# Shaping a minibinder against SufU

The surface our binder covers lies mostly near the N-terminus of SufU, a zinc-dependent sulfurtransferase from the Terrabacteria group. It is a stretch of helix flanked by loops, joined by an acidic patch from later in the chain. The binder has 72 residues and starts with its fourth helix across this site.

Target sequence: MPTLTNQMMREIIVDHYTYPRNKREPNGSNYEKIHMHSDNCIDDIDVYVLKEDGIIKDACFTGIGCTISTASTDILCELVKGKKIKEADEILANYDAMIHEAPFDENVLDEAVVFMNTSKQAARIRCAMLGCTAIGELIKK

Starting binder: LSPEARRELFRAFFERFLGIFEEPGVLEEARRLLGQEDKDGLLAYVRAKDPALEWFLRRRFDSMQARARAAQ

Predicted structure:
Amino acid sequence: MPTLTNQMMREIIVDHYTYPRNKREPNGSNYEKIHMHSDNCIDDIDVYVLKEDGIIKDACFTGIGCTISTASTDILCELVKGKKIKEADEILANYDAMIHEAPFDENVLDEAVVFMNTSKQAARIRCAMLGCTAIGELIKK
Amino acid sequence: LSPEARRELFRAFFERFLGIFEEPGVLEEARRLLGQEDKDGLLAYVRAKDPALEWFLRRRFDSMQARARAAQ
């Protein structure tokens, strides 16, 4: 991965906040659902995952979130879509490591690397982890 | 998108970022590739000079193109 500037990372975050690819109602009835919220910000989202034959066929979310929670949930939905459960677990584990300033493999994160410089403010970490936690719970079910 | 609309989208998008190329020779080559409407050639040239910028521009352009197609 090349070294990204803070401006490049911010523009990708804003793009996924303004034009989310995966902020939509689930298409069908076989989705697993989890409701997520954060007491420190406005986040109140529902995340959905459709699993078939050990593959994540679809991932989406609805509701209201801040810039960080919306963009990170959108990016993670996009990344795990089409992945085997084990591959998705690897993506989520590396994202979690990145947010908590532990060693991680940037090659599996693609656009999610834009959150690498999330401030040390606890509220921003919580917002950045909302979608990751939701998807992680849903793929375990 | 029609071929003409795709070419105009490409031109409009990358003209916005030409100012990042501060070296005169680099700027001239980027403008030449843009004028030829050679997206792959321009992105390859940018990658040789600044891989992070190429990674960023490719994703931003693909996002804008997808939105333009959805609006048709």
């Amino acid at each position: 991965m090349p070294t990204l500037t803070n401006q490049m990372m911010r523009e990708i975050i804003v793009d996924h906040y303004t034009y989310p690819r995966n902020k939509r109602e689930p298409n069908g009835s076989n989705y697993e659902k989890i409701h997520m919220h954060s007491d420190n910000c406005i986040d109140d989202i529902d995340v959905y995952v459709l699993k078939e034959d050990g593959i994540i066929k679809d991932a989406c979310f609805t509701g209201i979130g801040c810039t960080i929670s919306t963009a990170s949930t959108d990016i993670l939905c996009e990344l795990v879509k089409g992945k085997k459960i084990k591959e998705a677990d690897e993506i989520l584990a590396n994202y979690d490591a990145m947010i908590h300033e532990a060693p991680f493999d940037e090659n599996v994160l693609d656009e999610a690397v834009v959150f690498m410089n999330t401030s040390k403010q606890a509220a921003r970490i919580r917002c950045a982890m909302l979608g990751c936690t939701a998807i992680g719970e849903l793929i375990k079910k | 998108l029609s071929p003409e609309a795709r070419r105009e989208l490409f031109r409009a998008f990358f003209e916005r970022f030409l100012g990042i190329f501060e070296e005169p020779g680099v700027l001239e080559e980027a403008r030449r590739l843009l004028g030829q409407e050679d997206k792959d050639g321009l992105l390859a040239y940018v990658r040789a000079k600044d891989p992070a910028l190429e990674w960023f521009l490719r994703r931003r352009f693909d996002s804008m193109q997808a939105r333009a197609r959805a609006a048709q």

Every structure and binding outcome here is a computer prediction, not a measurement. Each step alters the binder and is compared with the best design so far.

## Step 1

Q: With V26I, A52D and W55R, does the binder become less sticky toward the target?

A: Yes, it is predicted to be far less sticky, and no reliable complex emerges. V26, in helix 2, has no lasting target contact. In helix 4, A52 rests on target P2, L4 and M8, while W55 spans target M1, L4, I12, D110 and E111. Two new charges on this largely oily patch may be the trouble.

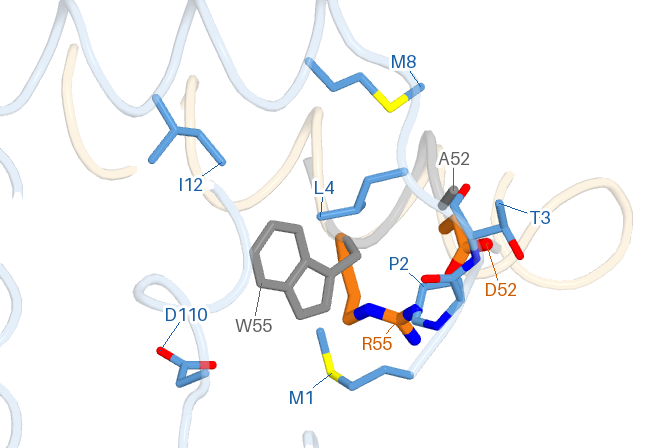
W55R and A52D laid onto the earlier pose near target L4, M8, I12 and D110, with old side chains gray, new ones orange and target residues blue. Here and below, any dashes link polar atoms that lie close in one sampled model; the text counts only contacts that most of the models share.

## Step 2

Q: True or false: W55Y, R60Y and S63Q strengthen binding.

A: False; predicted binding gets much weaker, with no dependable pose. All three lie in helix 4. Tyrosine offers less surface than W55 and cannot replace the salt bridge from R60 to target D15. Glutamine may be too long for the hydrogen bonds S63 makes to target D15 and R21.

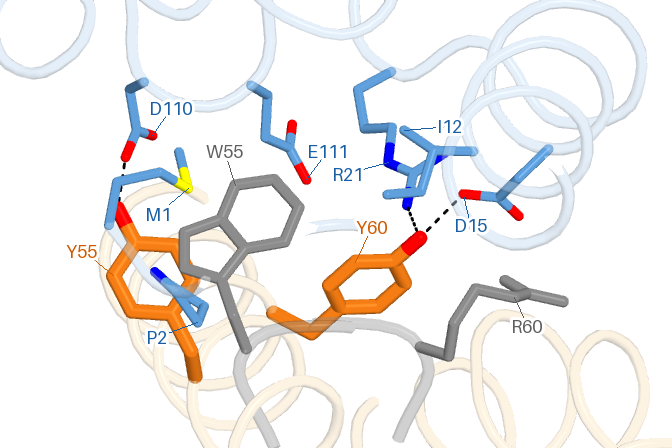
W55Y and R60Y with target I12, D15, R21, D110 and E111.

## Step 3

Q: Say we engineer in L53F, R60K and S63Q. Gain, loss, or no real change?

A: A large predicted loss, leaving the binder's placement uncertain. L53, also in helix 4, sits against target M8, where a ring might crowd. Lysine keeps the charge of R60 but lacks its forked tip for gripping target D15. S63Q is present again, so blame cannot be assigned.

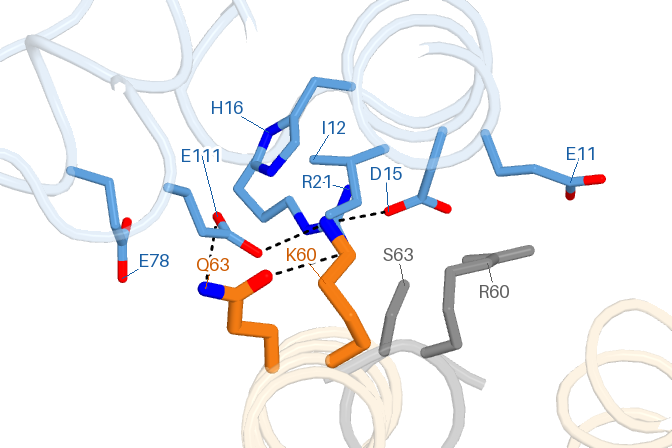
R60K and S63Q with target E11, D15, H16 and R21.

## Step 4

Q: Is this binder improved by S63F?

A: It appears so, with a large predicted gain, and we carry S63F forward. The serine's hydrogen bonds to target D15 and R21 give way to a ring lying against target Y19 and R21, both good partners for an aromatic face. Helix 1 also engages: binder R16 pairs with target D15 and touches Y19, and binder I20 meets target Q7. The gain may owe as much to this wider footprint as to the ring.

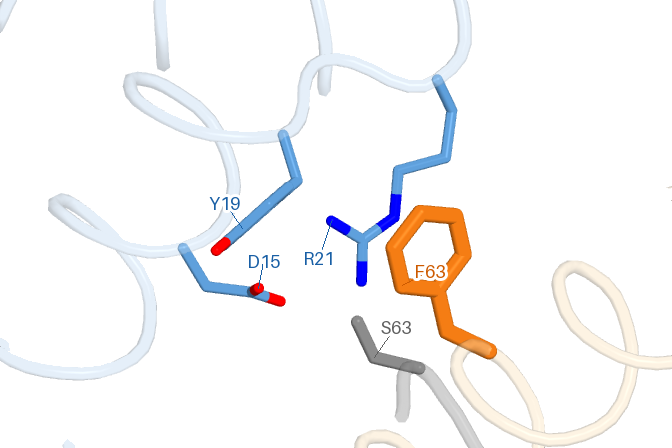
S63F with target D15, Y19 and R21.

## Step 5

Q: Does A5L make the binder less sticky?

A: Yes, much less, by prediction. Neither residue at this helix 1 position holds a target contact, yet binder R16 loses target D15 and Y19. The larger side chain may shift the helix, but the contacts do not show how.

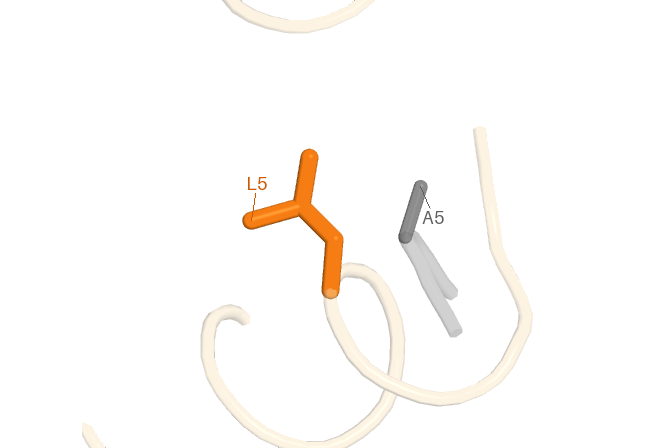
A5L, with no target residue close enough to draw.

## Step 6

Q: True or false: R16K, A52P and R67E strengthen binding.

A: False; modelled binding weakens sharply, and no trustworthy pose remains. R16K alters the partner of target D15. Proline could distort helix 4 where A52 meets target P2 and M8. Further along that helix, R67 leans on target Y19, and glutamate would bring negative charge to an already acidic site.

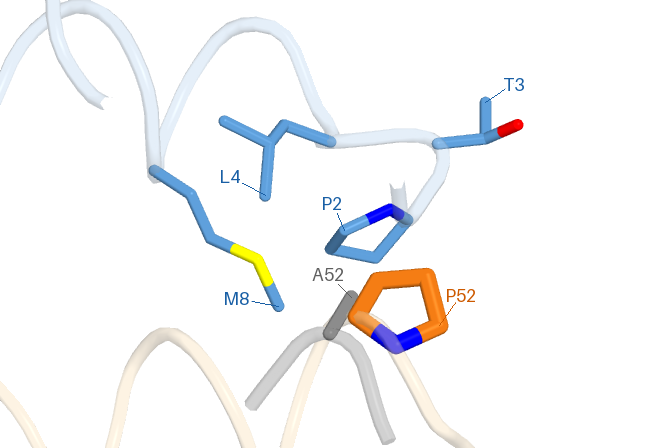
A52P with target P2, T3, L4 and M8.

## Step 7

Q: Say we introduce R16M, P51N and F56K. Gain, loss, or no real change?

A: A heavy predicted loss, without a convincing complex. Methionine cannot form the salt bridge that R16 makes, while P51, in helix 4, only grazes target P2. F56 nestles among target M8, E11 and I12 from the same helix, so lysine would probably bury a charge there.

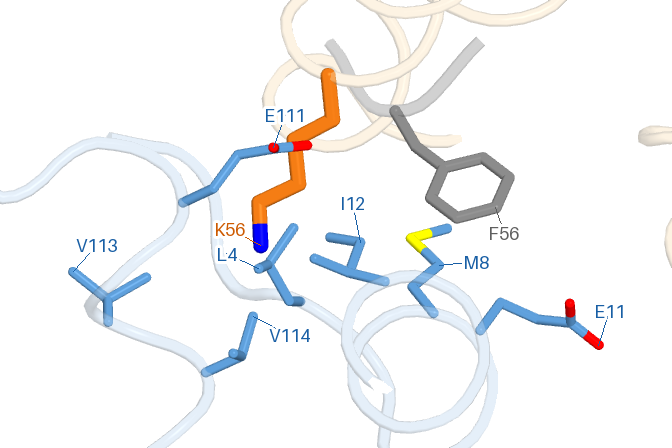
F56K laid onto the earlier pose, with target L4, M8, E11 and I12.

## Step 8

Q: Is the binder improved by I20N, A52L and F56M?

A: It appears not; predicted binding worsens greatly and the pose becomes unreliable. Asparagine puts a polar group where I20 rests against target Q7. Leucine may overfill the space by target P2 and M8, and methionine trades the flat ring of F56 for a flexible chain. Any of these could matter.

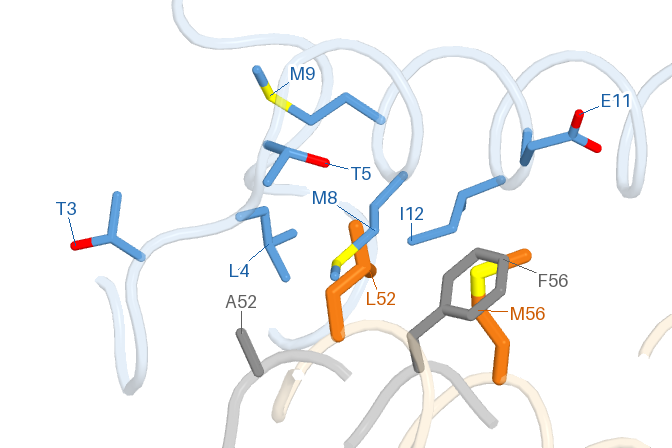
A52L and F56M laid onto the earlier pose, with target L4, M8, E11 and I12.

## Step 9

Q: With R16L, L53Q and F56G, does the binder become less sticky?

A: Yes, far less in the prediction, which finds no firm placement. Leucine cannot pair with target D15. The other two changes strip hydrophobic cover from target M8, and glycine also tends to loosen a helix.

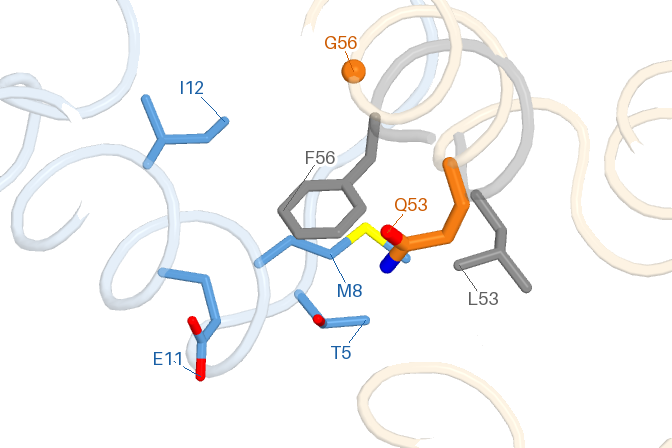
F56G and L53Q laid onto the earlier pose, with target M8, E11 and I12.

## Step 10

Q: True or false: P24L strengthens binding.

A: False; predicted binding is essentially unchanged, and we do not keep it. P24, in helix 1, has no steady partner, and leucine just brushes target M8. Binder R16 gains a salt bridge to target E11 but leaves Y19, while binder A52 loses target M8. These shifts may cancel.

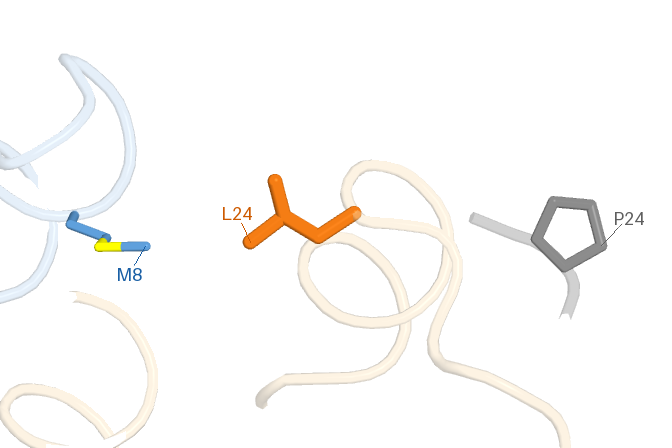
P24L with target M8, the old binder laid onto the new pose.

## Step 11

Q: Say we make G19S. Gain, loss, or no real change?

A: A large computed loss, with no credible pose. Binder G19, in helix 1, makes only glancing contact with target Q7. That contact does not explain why so small an addition costs so much here.

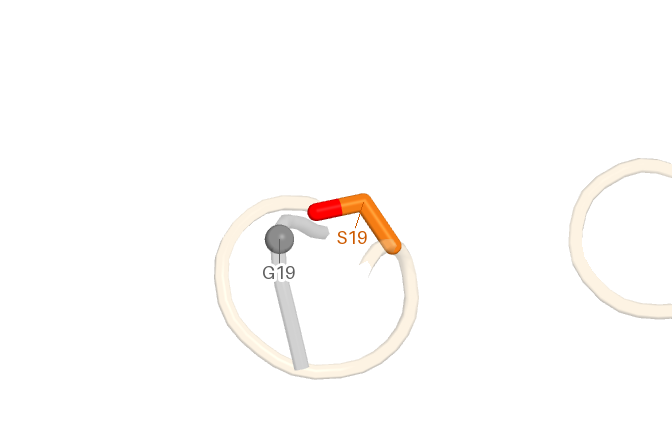
G19S laid onto the earlier pose, with no target residue close enough to draw.

## Step 12

Q: Is the binder improved by R16L, R59A and F63W?

A: It appears not; predicted binding falls steeply and no pose is convincing. Two salt bridges become impossible: R16 to target D15, and R59, in helix 4, to target D110. That could suffice, so we learn little about tryptophan against target Y19 and R21.

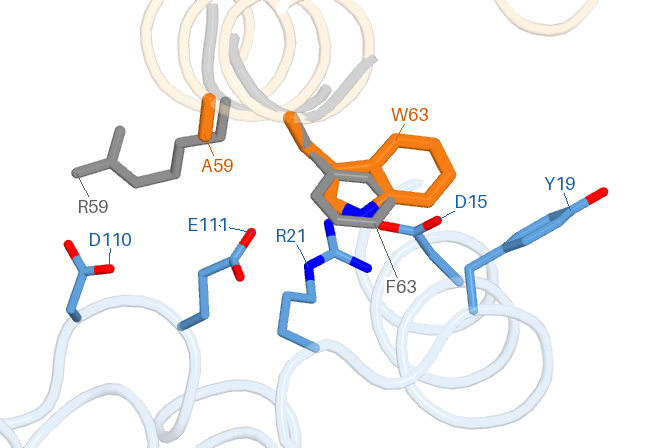
F63W and R59A laid onto the earlier pose, with target Y19, R21, D110 and E111.

## Step 13

Q: With G19S, P24L and A68F, does the binder become less sticky?

A: No, it is predicted to become stickier, and all three carry forward. None of the new residues, including F68 in helix 4, touches the target steadily. Instead, binder R16, R60 and F63 gain contacts with target E11, I12 and D15, respectively. Binder R16, I20 and A52 let go of target Y19, Q7 and M8. The effect seems indirect, and since G19S alone did badly, its cost evidently depends on the surrounding sequence.

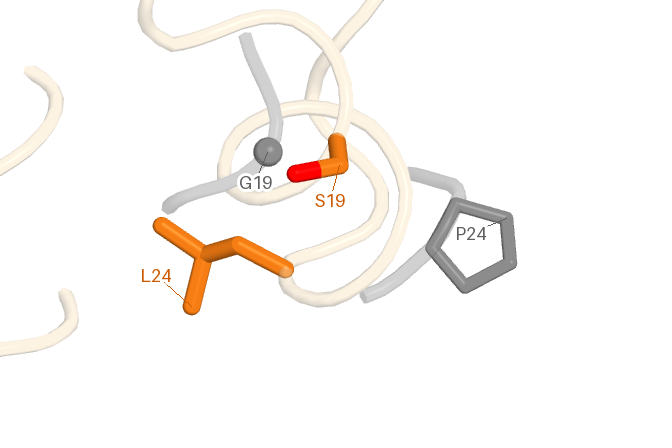
G19S and P24L, with no target residue close enough to draw.

## Step 14

Q: True or false: F17Y, R31K and F63S strengthen binding.

A: False; predicted binding gets weaker. Y17, in helix 1, newly touches target E11, while position 31, in helix 2, stays out of contact. Serine swaps the ring's packing on target D15, H16, Y19 and R21 for hydrogen bonds to D15 and R21. Binder R16 loses its salt bridge to target D15, and binder R60 nears the like-charged target R21. Either might contribute.

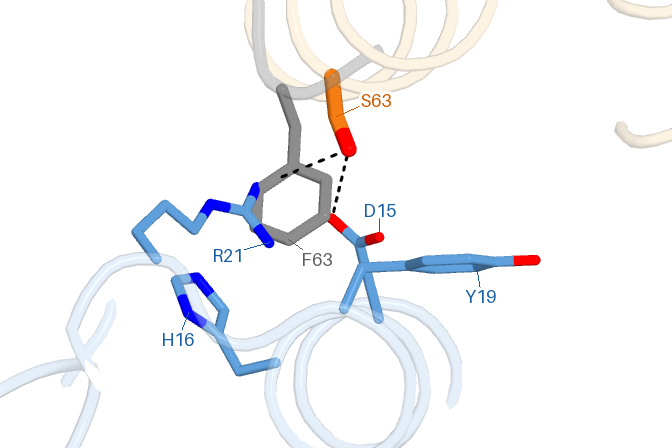
F63S with target D15, H16, Y19 and R21.

## Step 15

Q: Say we engineer in W55E. Gain, loss, or no real change?

A: A large predicted loss. The tryptophan covers target M1, P2, L4, D110 and E111. Glutamate gives up that cover and sets a negative charge beside target D110. As the only change, it shows that position 55 matters, probably through both lost packing and repulsion.

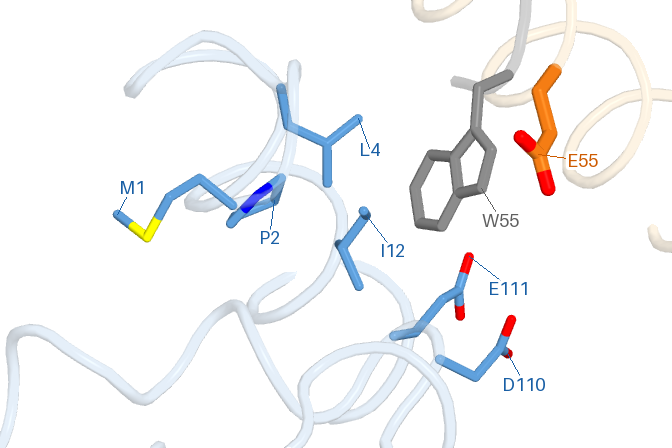
W55E with target M1, P2, L4, D110 and E111.

## Step 16

Q: Is the binder improved by F63S alone?

A: It appears not; predicted binding hardly moves, and F63 stays. Serine again hydrogen-bonds to target D15 and R21, and binder R16 again loses D15. Meanwhile binder F17 meets target E11, and binder S19 and I20 reach target Q7, perhaps compensating. So the ring matters less here than in step 4, and the decline in step 14 probably involves F17Y or R31K.

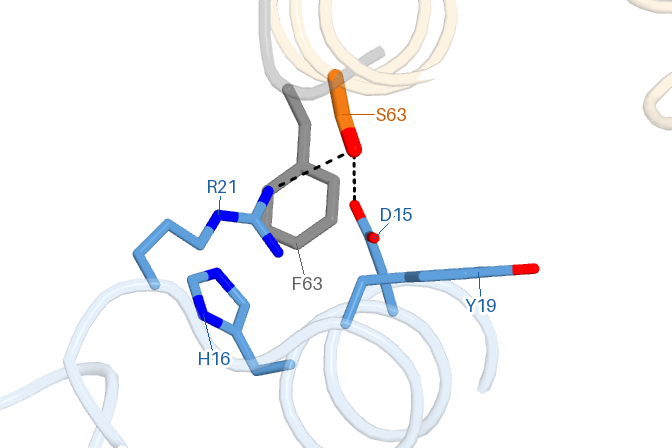
F63S with target D15, H16, Y19 and R21.

## Step 17

Q: With L1M, F14Y and L57F, does the binder become less sticky?

A: No, the prediction is that it becomes stickier, so we keep all three. They sit at the N-terminus, in helix 1 and in helix 4, with no steady target contact before or after. Binder F17 gains target E11, and binder S19 and I20 gain target Q7, while R60 and F63 shed some packing. The helices may settle differently, but the same new contacts arise in step 16 without benefit, so they do not fully explain this.

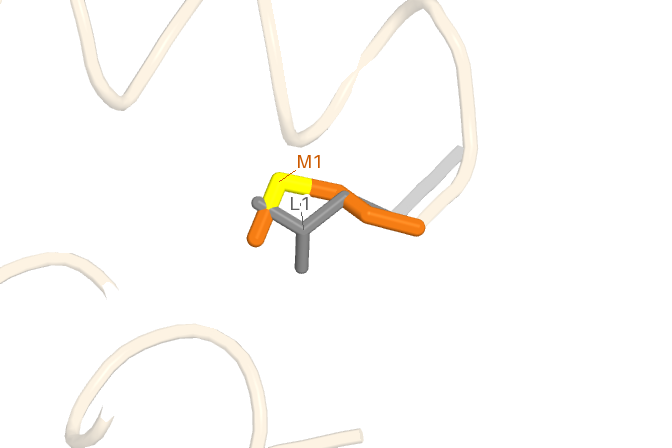
L1M, with the old binder laid onto the new pose and no target residue close enough to draw.

## Step 18

Q: True or false: F56V, F63L and R67K strengthen binding.

A: False; binding is predicted to be much weaker, with no secure pose. Valine likely leaves a gap by target M8, E11 and I12. Leucine offers target Y19 and R21 no aromatic face, and lysine may not reproduce the hydrogen bond and packing of R67 with target Y19.

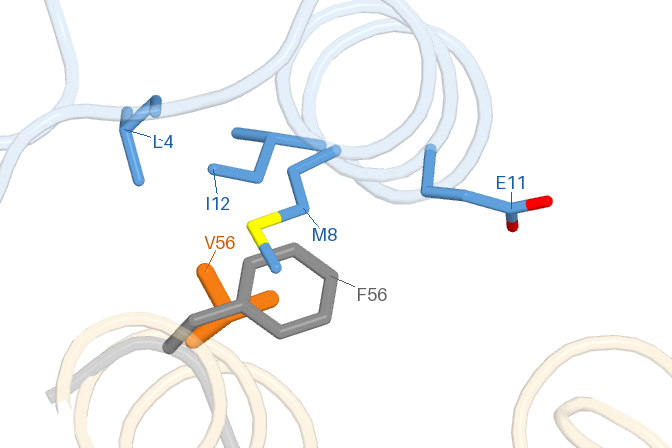
F56V with target L4, M8, E11 and I12.

## Step 19

Q: Say we put in I20W. Gain, loss, or no real change?

A: A severe predicted loss, and the pose cannot be trusted. I20 now fits against target Q7, M8 and E11. Tryptophan is probably too bulky for that space.

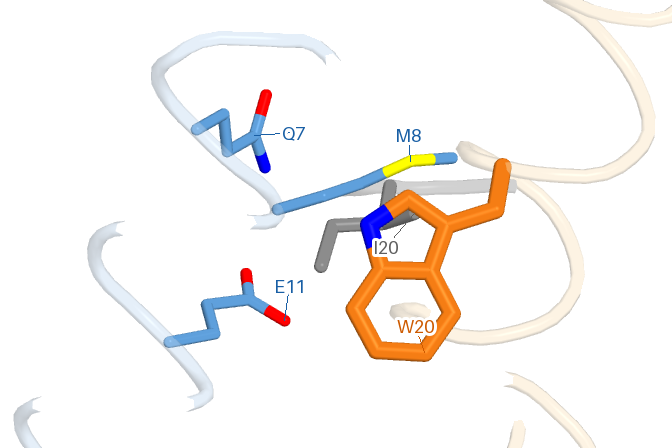
I20W with target Q7, M8 and E11.

## What this target wants

The best design overall comes from step 17 and carries L1M, F14Y, G19S, P24L, L57F, S63F and A68F. Its interface is modelled with confidence, and its predicted binding is far better than the starting binder's.

Final binder: MSPEARRELFRAFYERFLSIFEELGVLEEARRLLGQEDKDGLLAYVRAKDPALEWFFRRRFDFMQARFRAAQ

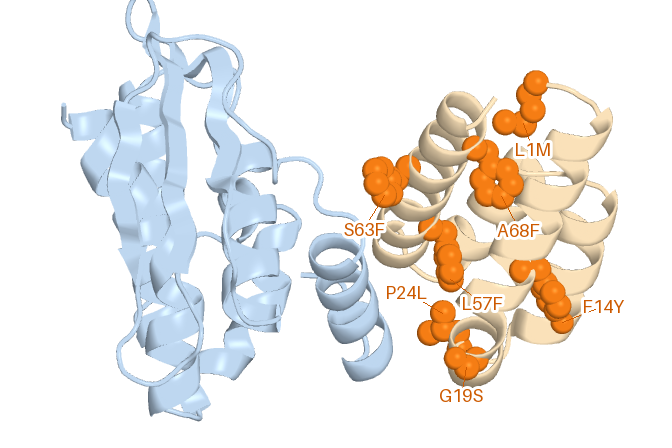
The final complex, with the target pale blue, the binder pale orange and side chains that differ from the start as orange spheres.

The predictions favor a hydrophobic center over target L4, M8 and I12, built from binder W55, F56, L53, L24 and a moderately sized I20, with a small A52 beside target P2. Single changes support W55 and I20 directly; most other positions are tested only in combination.

Around this center, the favored design has arginines facing acids: binder R16 pairs with target E11 and D15, R59 with D110 and E111, and R60 with D15 and E111. At one edge, binder S19 and E23 hydrogen-bond to target Q7. At the other, binder F63 and R67 meet target Y19, although serine can serve at 63 in one background.

The predictions argue against negative charge at 55, great bulk at 20 and leucine at 5. Less directly, they discourage replacing F56 or the interface arginines. Changes outside the interface can help or hurt, so each needs judging in the sequence that carries it.